# Designing a minibinder for the Lj965 prophage protein

Target, the Lj965 prophage protein from Treponema (possibly one domain of it): MVYNINMSGNLSKEEIEYLLNLEKNCKSSQKYIFPSLGGKIEIELSSTDKKEDFLLDVWRSHIDLTRTKFQNRARNTIPILRLDINSAPHKNPDGVQLGGTHFHIYREGYGDKFAYPLPDEFADCKSPGEFLEKFMDYCHIIKKPIIEEDLFV

Starting binder: NAEEEYARRLARRVVRREPGISEAEALRLAREFMRTAGPMFEFDELVEEIVQYVALQRRRRQQ

Backbone model:
């Protein structure tokens, strides 16, 4: 487990644009269960040309069923996109403050520390499943993982 | 190791926020939350999540 900080290096603007725009595919045909309280799943992806590896992280709060985080990591370590829902408010390095629902995009020199209001694509999302589907689209995940709901959630 | 030092830092902060929890239990929670959530959280955010969890569990025991 890699924790607290991005120790995997510094991506240039050109590298991050390349990684963000790659089409990504789920490596496995297994079925995943959307996490229950305090749960997390990590789903392995690869670019269509197989030259890059990614992870899709899905997490749910120990406390609140509506508090979720979805994250795409490049090269299995570098957070390039994260959607935080009903999480703690976020303060950007430039002092701008955002509410508990916000969207992180990797920025050269800052890693994943800058967040933004949700892109318009998310405007009609109401459930965690709808948010996750749009997040996968935003990541350019073409061959999507099969993610089913927990019977008790 | 660095992972263990991080867990101890978390646990100390949690105990400071919730004095009724033991250091041993705070450390157990720190390790658990790091395992499931760590890469998606900054340190202070993870402290807050654990503190909220501890407070919730205390309220449930009081009912």

Every structure and binding effect described here is computed; none is measured.

## The end of helix 2 and the start of helix 1

Problem: The binder's Met40, on helix 2, rests against the target's Asp57, Trp59, Lys69, Gln71 and Arg82. Is aspartate in place of Met40 a gain, a loss or neutral for binding?

Solution: A predicted loss. Aspartate hydrogen-bonds to Gln71 but gives up the other contacts and sits near the target's Asp112, so lost packing and charge repulsion are likely causes. The starting binder remains the template, the best design so far, on which each change is made.

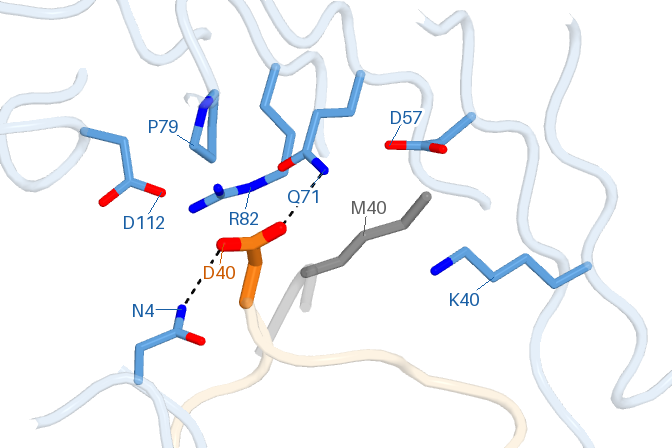
Aspartate (new, orange) in place of Met40 (old, gray), with target residues including Gln71 and Asp112 in blue. The close-ups each come from a single predicted structure, whose polar contacts are dashed; some don't hold up in repeat predictions, and the text doesn't count them.

Problem: Tyr6, on binder helix 1, has no steady target contact. True or false: tryptophan in place of Tyr6 strengthens binding.

Solution: False; predicted binding is essentially unchanged. The larger ring reaches the target's Tyr3, apparently to little benefit.

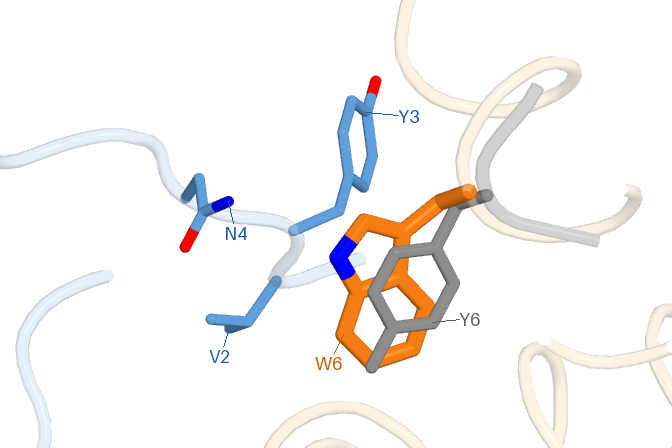
Tryptophan in place of Tyr6, with the target's Tyr3.

Problem: Nearby Glu3 also lacks a steady partner. With isoleucine in place of Glu3, does the binder bind more or less avidly?

Solution: Neither, by prediction. Isoleucine finds no partner, although the binder's Met40 now meets the target's Lys40.

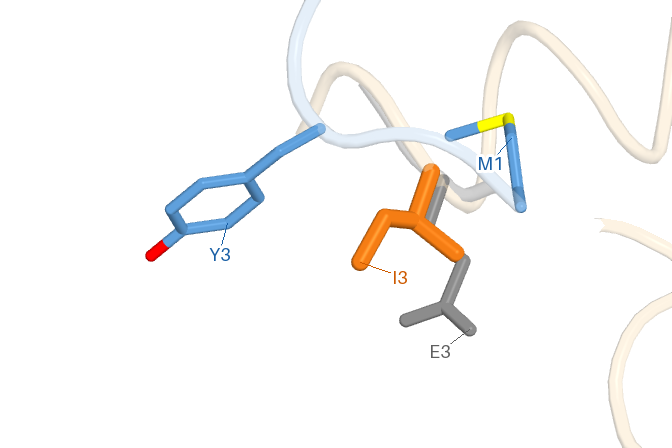
Isoleucine in place of Glu3, with the target's Met1 and Tyr3.

Problem: Is methionine in place of that same unengaged Glu3 a gain, a loss or neutral?

Solution: Neutral, as computed. Methionine touches the target's Tyr3, and the binder's Met34 and Met40 add contacts. More contacts need not mean a better design.

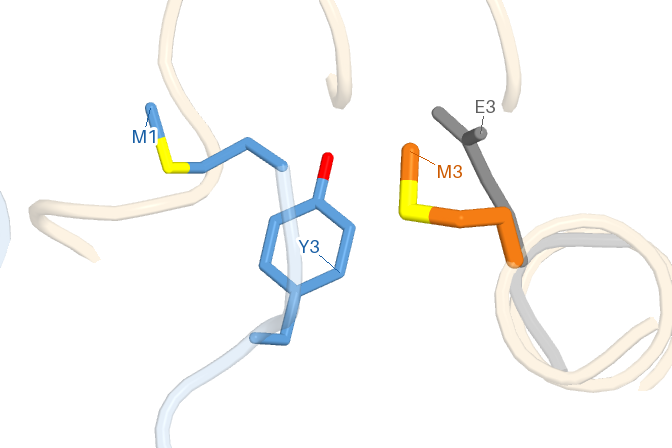
Methionine in place of Glu3, with the target's Met1 and Tyr3.

Problem: Phe33, on binder helix 2, leans on the target's His62. True or false: tryptophan in place of Phe33 strengthens binding.

Solution: False; predicted binding weakens. The His62 contact survives, but the binder's Ala37 and Glu49 leave the target's Trp59 and Ile63, respectively. The extra bulk may disturb the fit.

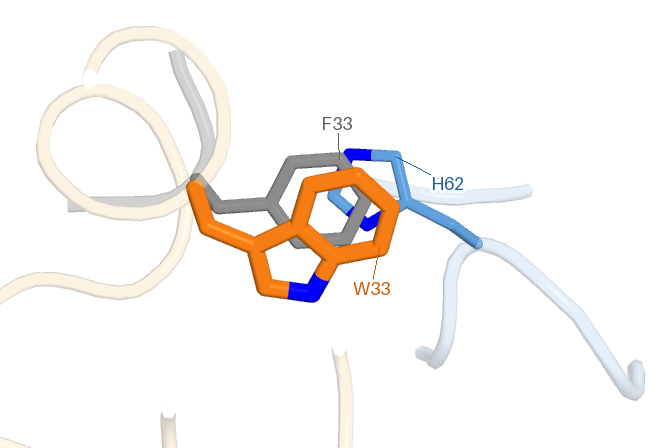
Tryptophan in place of Phe33, with the target's His62.

Problem: Pro39, late in binder helix 2, only grazes the target's Lys40 and Gln71. With valine in place of Pro39, is binding more or less avid?

Solution: More avid, the prediction says, and valine joins the template. Its own contacts are faint, but neighboring Met40 gains packing against the target's Lys40. Removing proline's rigid ring may let this turn settle better.

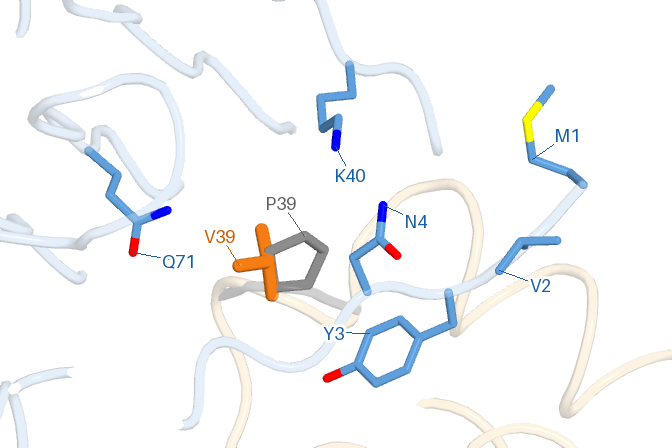
Valine in place of Pro39, with the target's Lys40 and Gln71.

Problem: In this template, Glu3 touches the target's Val2. Is asparagine in place of Glu3 a gain, a loss or neutral?

Solution: Neutral in the model. The Val2 contact disappears, suggesting that it matters little.

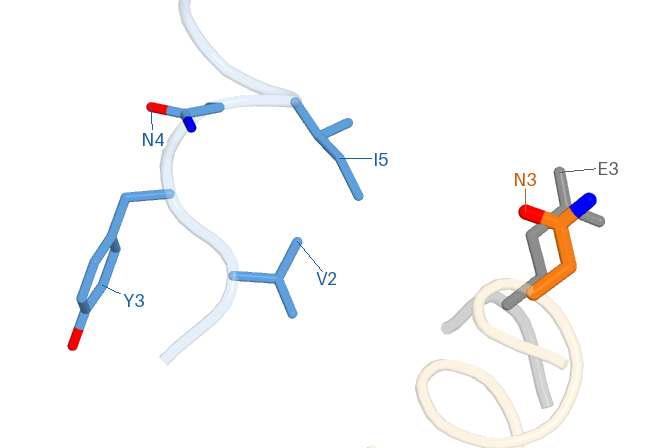
Asparagine in place of Glu3, with the target's Val2.

## Around the target's His62 and N-terminus

Problem: On binder helix 2, Phe33 meets the target's His62 and Gly38 skims its Tyr3. True or false: asparagine in place of Phe33, with tryptophan in place of Gly38, strengthens binding.

Solution: False; binding is expected to weaken. Asparagine hydrogen-bonds to His62 and tryptophan reaches the target's Ile5, but neighboring binder residues lose packing against the target's Tyr3, Trp59 and Arg82. Either change could be responsible.

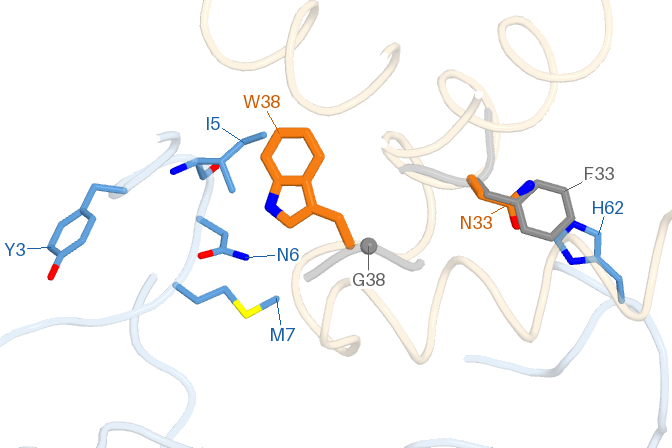
Asparagine in place of Phe33 and tryptophan in place of Gly38, with the target's Ile5 and His62.

Problem: Tyr53, on binder helix 3, lies against the target's His62 and Ile63. With phenylalanine in place of Tyr53, is binding more or less avid?

Solution: Apparently neither; modelled binding looks unchanged. The ring keeps both contacts, so the hydroxyl seems dispensable.

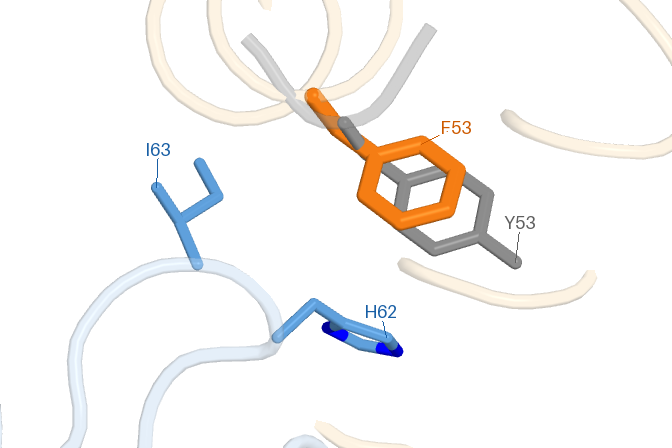
Phenylalanine in place of Tyr53, with the target's His62 and Ile63.

Problem: The binder's Tyr6 now touches the target's Tyr3, while Phe33 still meets its His62. Is phenylalanine in place of Tyr6, with isoleucine in place of Phe33, a gain, a loss or neutral?

Solution: A computed loss. Phe6 shifts to the target's Ile5, and Ile33 keeps His62. Isoleucine may fit histidine less well than a flat phenyl ring does, but the pair cannot settle that.

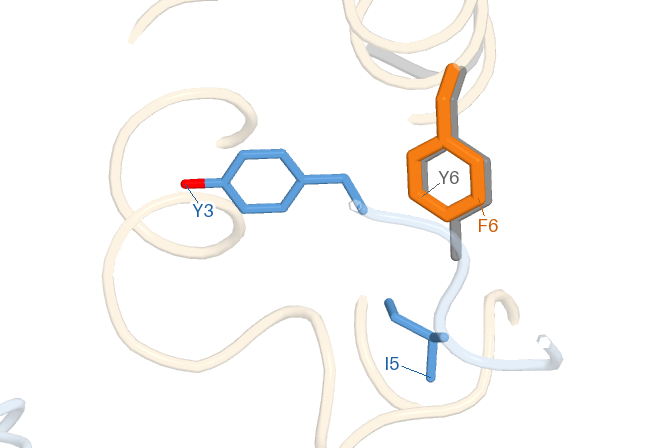
Phenylalanine in place of Tyr6, with the target's Tyr3 and Ile5.

## The binder's loop and the target's strands

Problem: The binder's Glu42, in the loop after helix 2, just brushes the target's His90 and Lys113. True or false: asparagine in place of Glu42 strengthens binding.

Solution: False; predicted binding is far weaker. Asparagine makes no steady contact. Lost attraction to Lys113 may contribute, though such faint contacts hardly explain so large a drop.

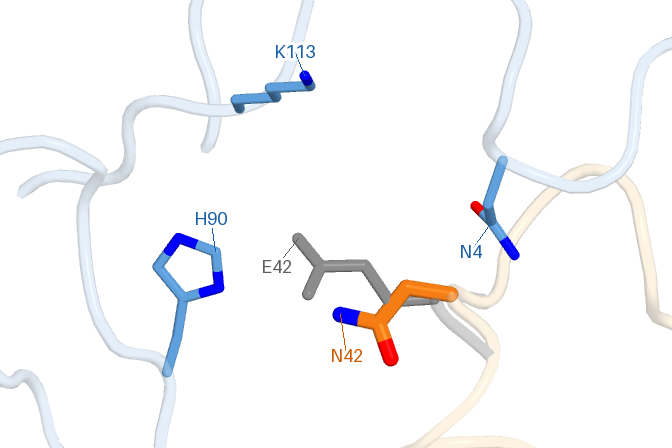
Asparagine in place of the binder's Glu42, with the target's His90 and Lys113.

Problem: The binder's Met40 lies among the target's Lys40, Asp57, Trp59, Lys69, Gln71 and Arg82. With leucine in place of Met40, is binding more or less avid?

Solution: More avid, by prediction, and leucine enters the template. It drops Asp57 and Arg82 but keeps the rest, including a backbone hydrogen bond to Lys69. A compact, less flexible hydrophobic side chain may suit this site better.

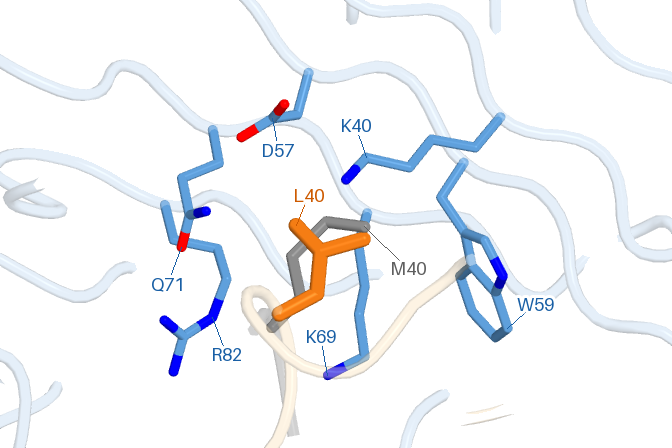
Leucine in place of Met40, with the target's Trp59, Lys69 and Gln71.

Problem: The binder's Thr36, on helix 2, grazes the target's Lys40 and Trp59, and its loop residue Phe41 rests on the target's Trp59 and Lys69. Is isoleucine in place of Thr36, with methionine in place of Phe41, a gain, a loss or neutral?

Solution: A predicted gain, and both are carried forward. Ile36 makes a backbone hydrogen bond to Lys40, Met41 keeps the old ring's partners, and the binder's Glu42 forms a salt bridge with the target's Lys113. The binder's Leu40 loses its Lys40 contact and Lys69 hydrogen bond. The segment may reseat favorably, but neither change can be credited alone.

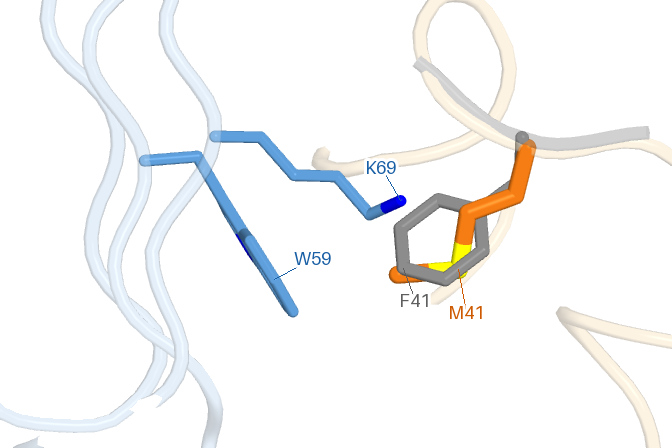
Methionine in place of Phe41, with the target's Trp59 and Lys69.

Problem: The binder's Met41 now covers the target's Trp59 and Lys69. True or false: arginine in place of Met41 strengthens binding.

Solution: False; computed binding falls sharply. Arginine keeps both partners, but the binder loses its Lys113 salt bridge and Val39's backbone hydrogen bond to the target's Gln71. A positive charge beside Lys69 probably unsettles the loop.

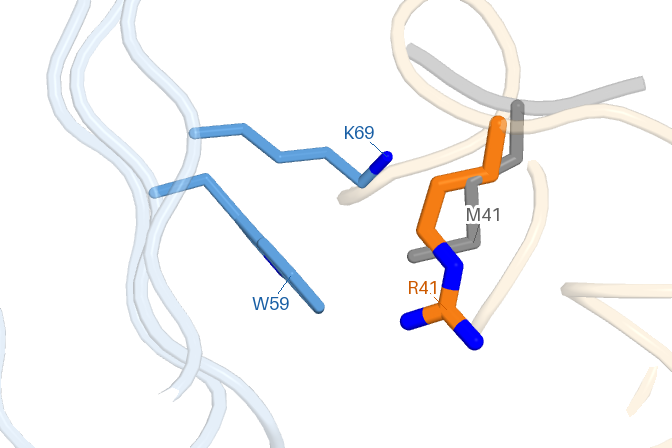
Arginine in place of Met41, with the target's Trp59 and Lys69.

## The helices and the target's charged surface

Problem: Ala2, on binder helix 1, has no steady partner. With proline in place of Ala2, is binding more or less avid?

Solution: Neither, as modelled. Proline also stays unengaged, and a helix's first turn often tolerates it.

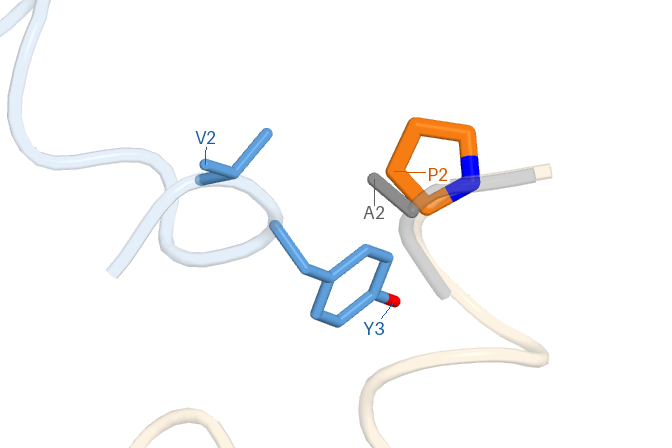
Proline in place of Ala2, with the target's Val2 and Tyr3.

Problem: The binder's Ile36 and Val39 make backbone hydrogen bonds to the target's Lys40 and Gln71, respectively, and Val39 touches its Arg73. Is tryptophan in place of Ile36, with aspartate in place of Val39, a gain, a loss or neutral?

Solution: A predicted loss. Tryptophan packs widely, including against the target's Trp59 and His62, and aspartate forms salt bridges with Lys40 and Arg73. However, aspartate also nears the target's Glu42 and Asp57, and the binder's Tyr53 leaves the target's Ile63. Crowding or repulsion may outweigh the additions.

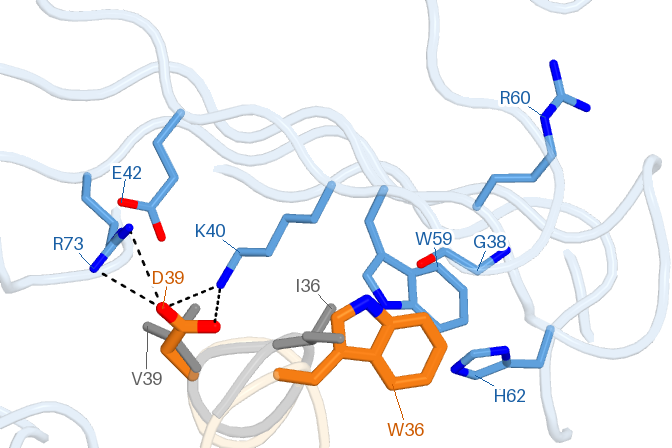
Tryptophan in place of Ile36 and aspartate in place of Val39, with the target's Lys40, Trp59 and Arg73.

Problem: Glu49, on binder helix 3, touches the target's Trp59, hydrogen-bonds to its Ser61 and forms a salt bridge with its Arg67. True or false: arginine in place of Glu49 strengthens binding.

Solution: False; expected binding is much weaker. The variant cannot be placed reliably, so its contacts are unknown. Reversing the charge probably turns attraction to Arg67 into repulsion.

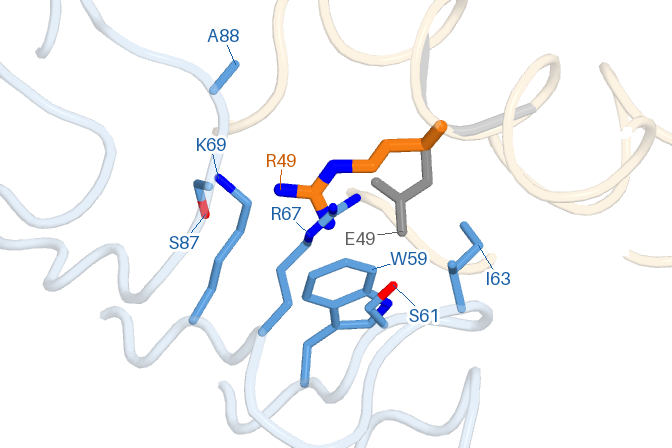
Arginine in place of Glu49, laid onto the template's pose, with the target's Ser61 and Arg67.

Problem: The binder's Met34, on helix 2, holds the target's Tyr3 through packing and a backbone hydrogen bond. Gln52, on helix 3, touches the target's Ile63 and hydrogen-bonds to its Arg67. With tryptophan in place of Met34 and aspartate in place of Gln52, is binding more or less avid?

Solution: Neither; predicted binding holds level. Tryptophan moves to the target's Asn4, while aspartate keeps Ile63 and forms a salt bridge with Arg67. The effects may be small or may cancel.

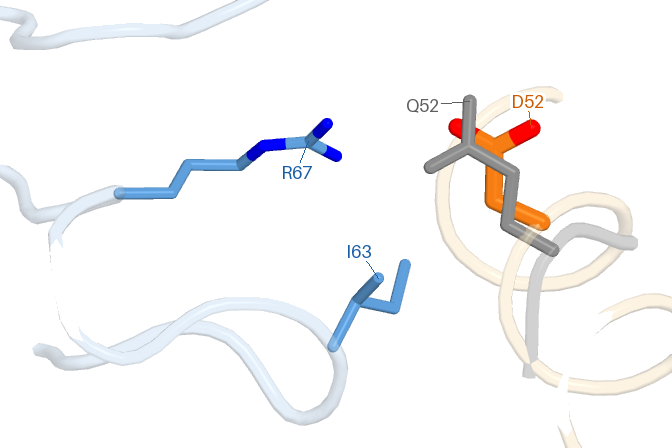
Aspartate in place of Gln52, with the target's Ile63 and Arg67.

Problem: Glu5, on binder helix 1, lacks a steady partner, while Val39 meets the target's Gln71 and Arg73. Is arginine in place of Glu5, with aspartate in place of Val39, a gain, a loss or neutral?

Solution: Neutral, by prediction. Arginine stays unengaged. Aspartate adds a salt bridge with Arg73, perhaps offset by the target's nearby Glu42. This hints, without proof, that the earlier aspartate pairing suffers from its Trp36.

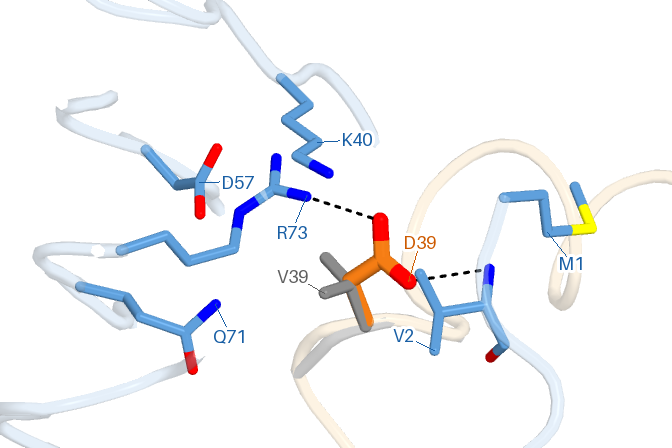
Aspartate in place of Val39, with the target's Gln71 and Arg73.

## The whole interface

The best design carries Ile36, Val39, Leu40 and Met41, and is predicted to bind far better than the starting binder, with a confidently modelled interface.

Final binder: NAEEEYARRLARRVVRREPGISEAEALRLAREFMRIAGVLMEFDELVEEIVQYVALQRRRRQQ

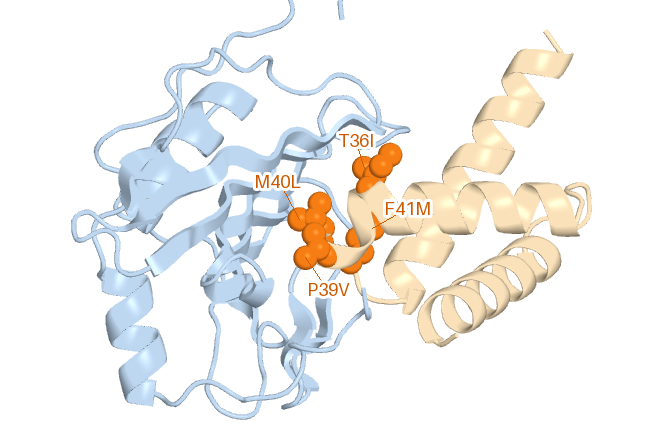
The final complex, with the target pale blue, the binder pale orange and the changed side chains as orange spheres.

What does this target want? The predictions favor hydrophobic side chains at binder positions 40 and 41, over the target's Trp59 and Lys69: leucine at 40, and methionine at 41 together with isoleucine at 36. They prefer valine to proline at 39.

They also favor keeping the binder's Glu42 and Glu49 opposite the target's Lys113 and Arg67. The binder's Glu45 pairs with the target's Lys69, though no trial tests it. Beside the target's His62, phenylalanine suits position 33, and tyrosine or phenylalanine suits 53.

The predictions argue against aspartate at 40, tryptophan at 33, asparagine at 42 and arginine at 41 or 49. The changes tried on helix 1 offer no computed advantage, even when they add contacts.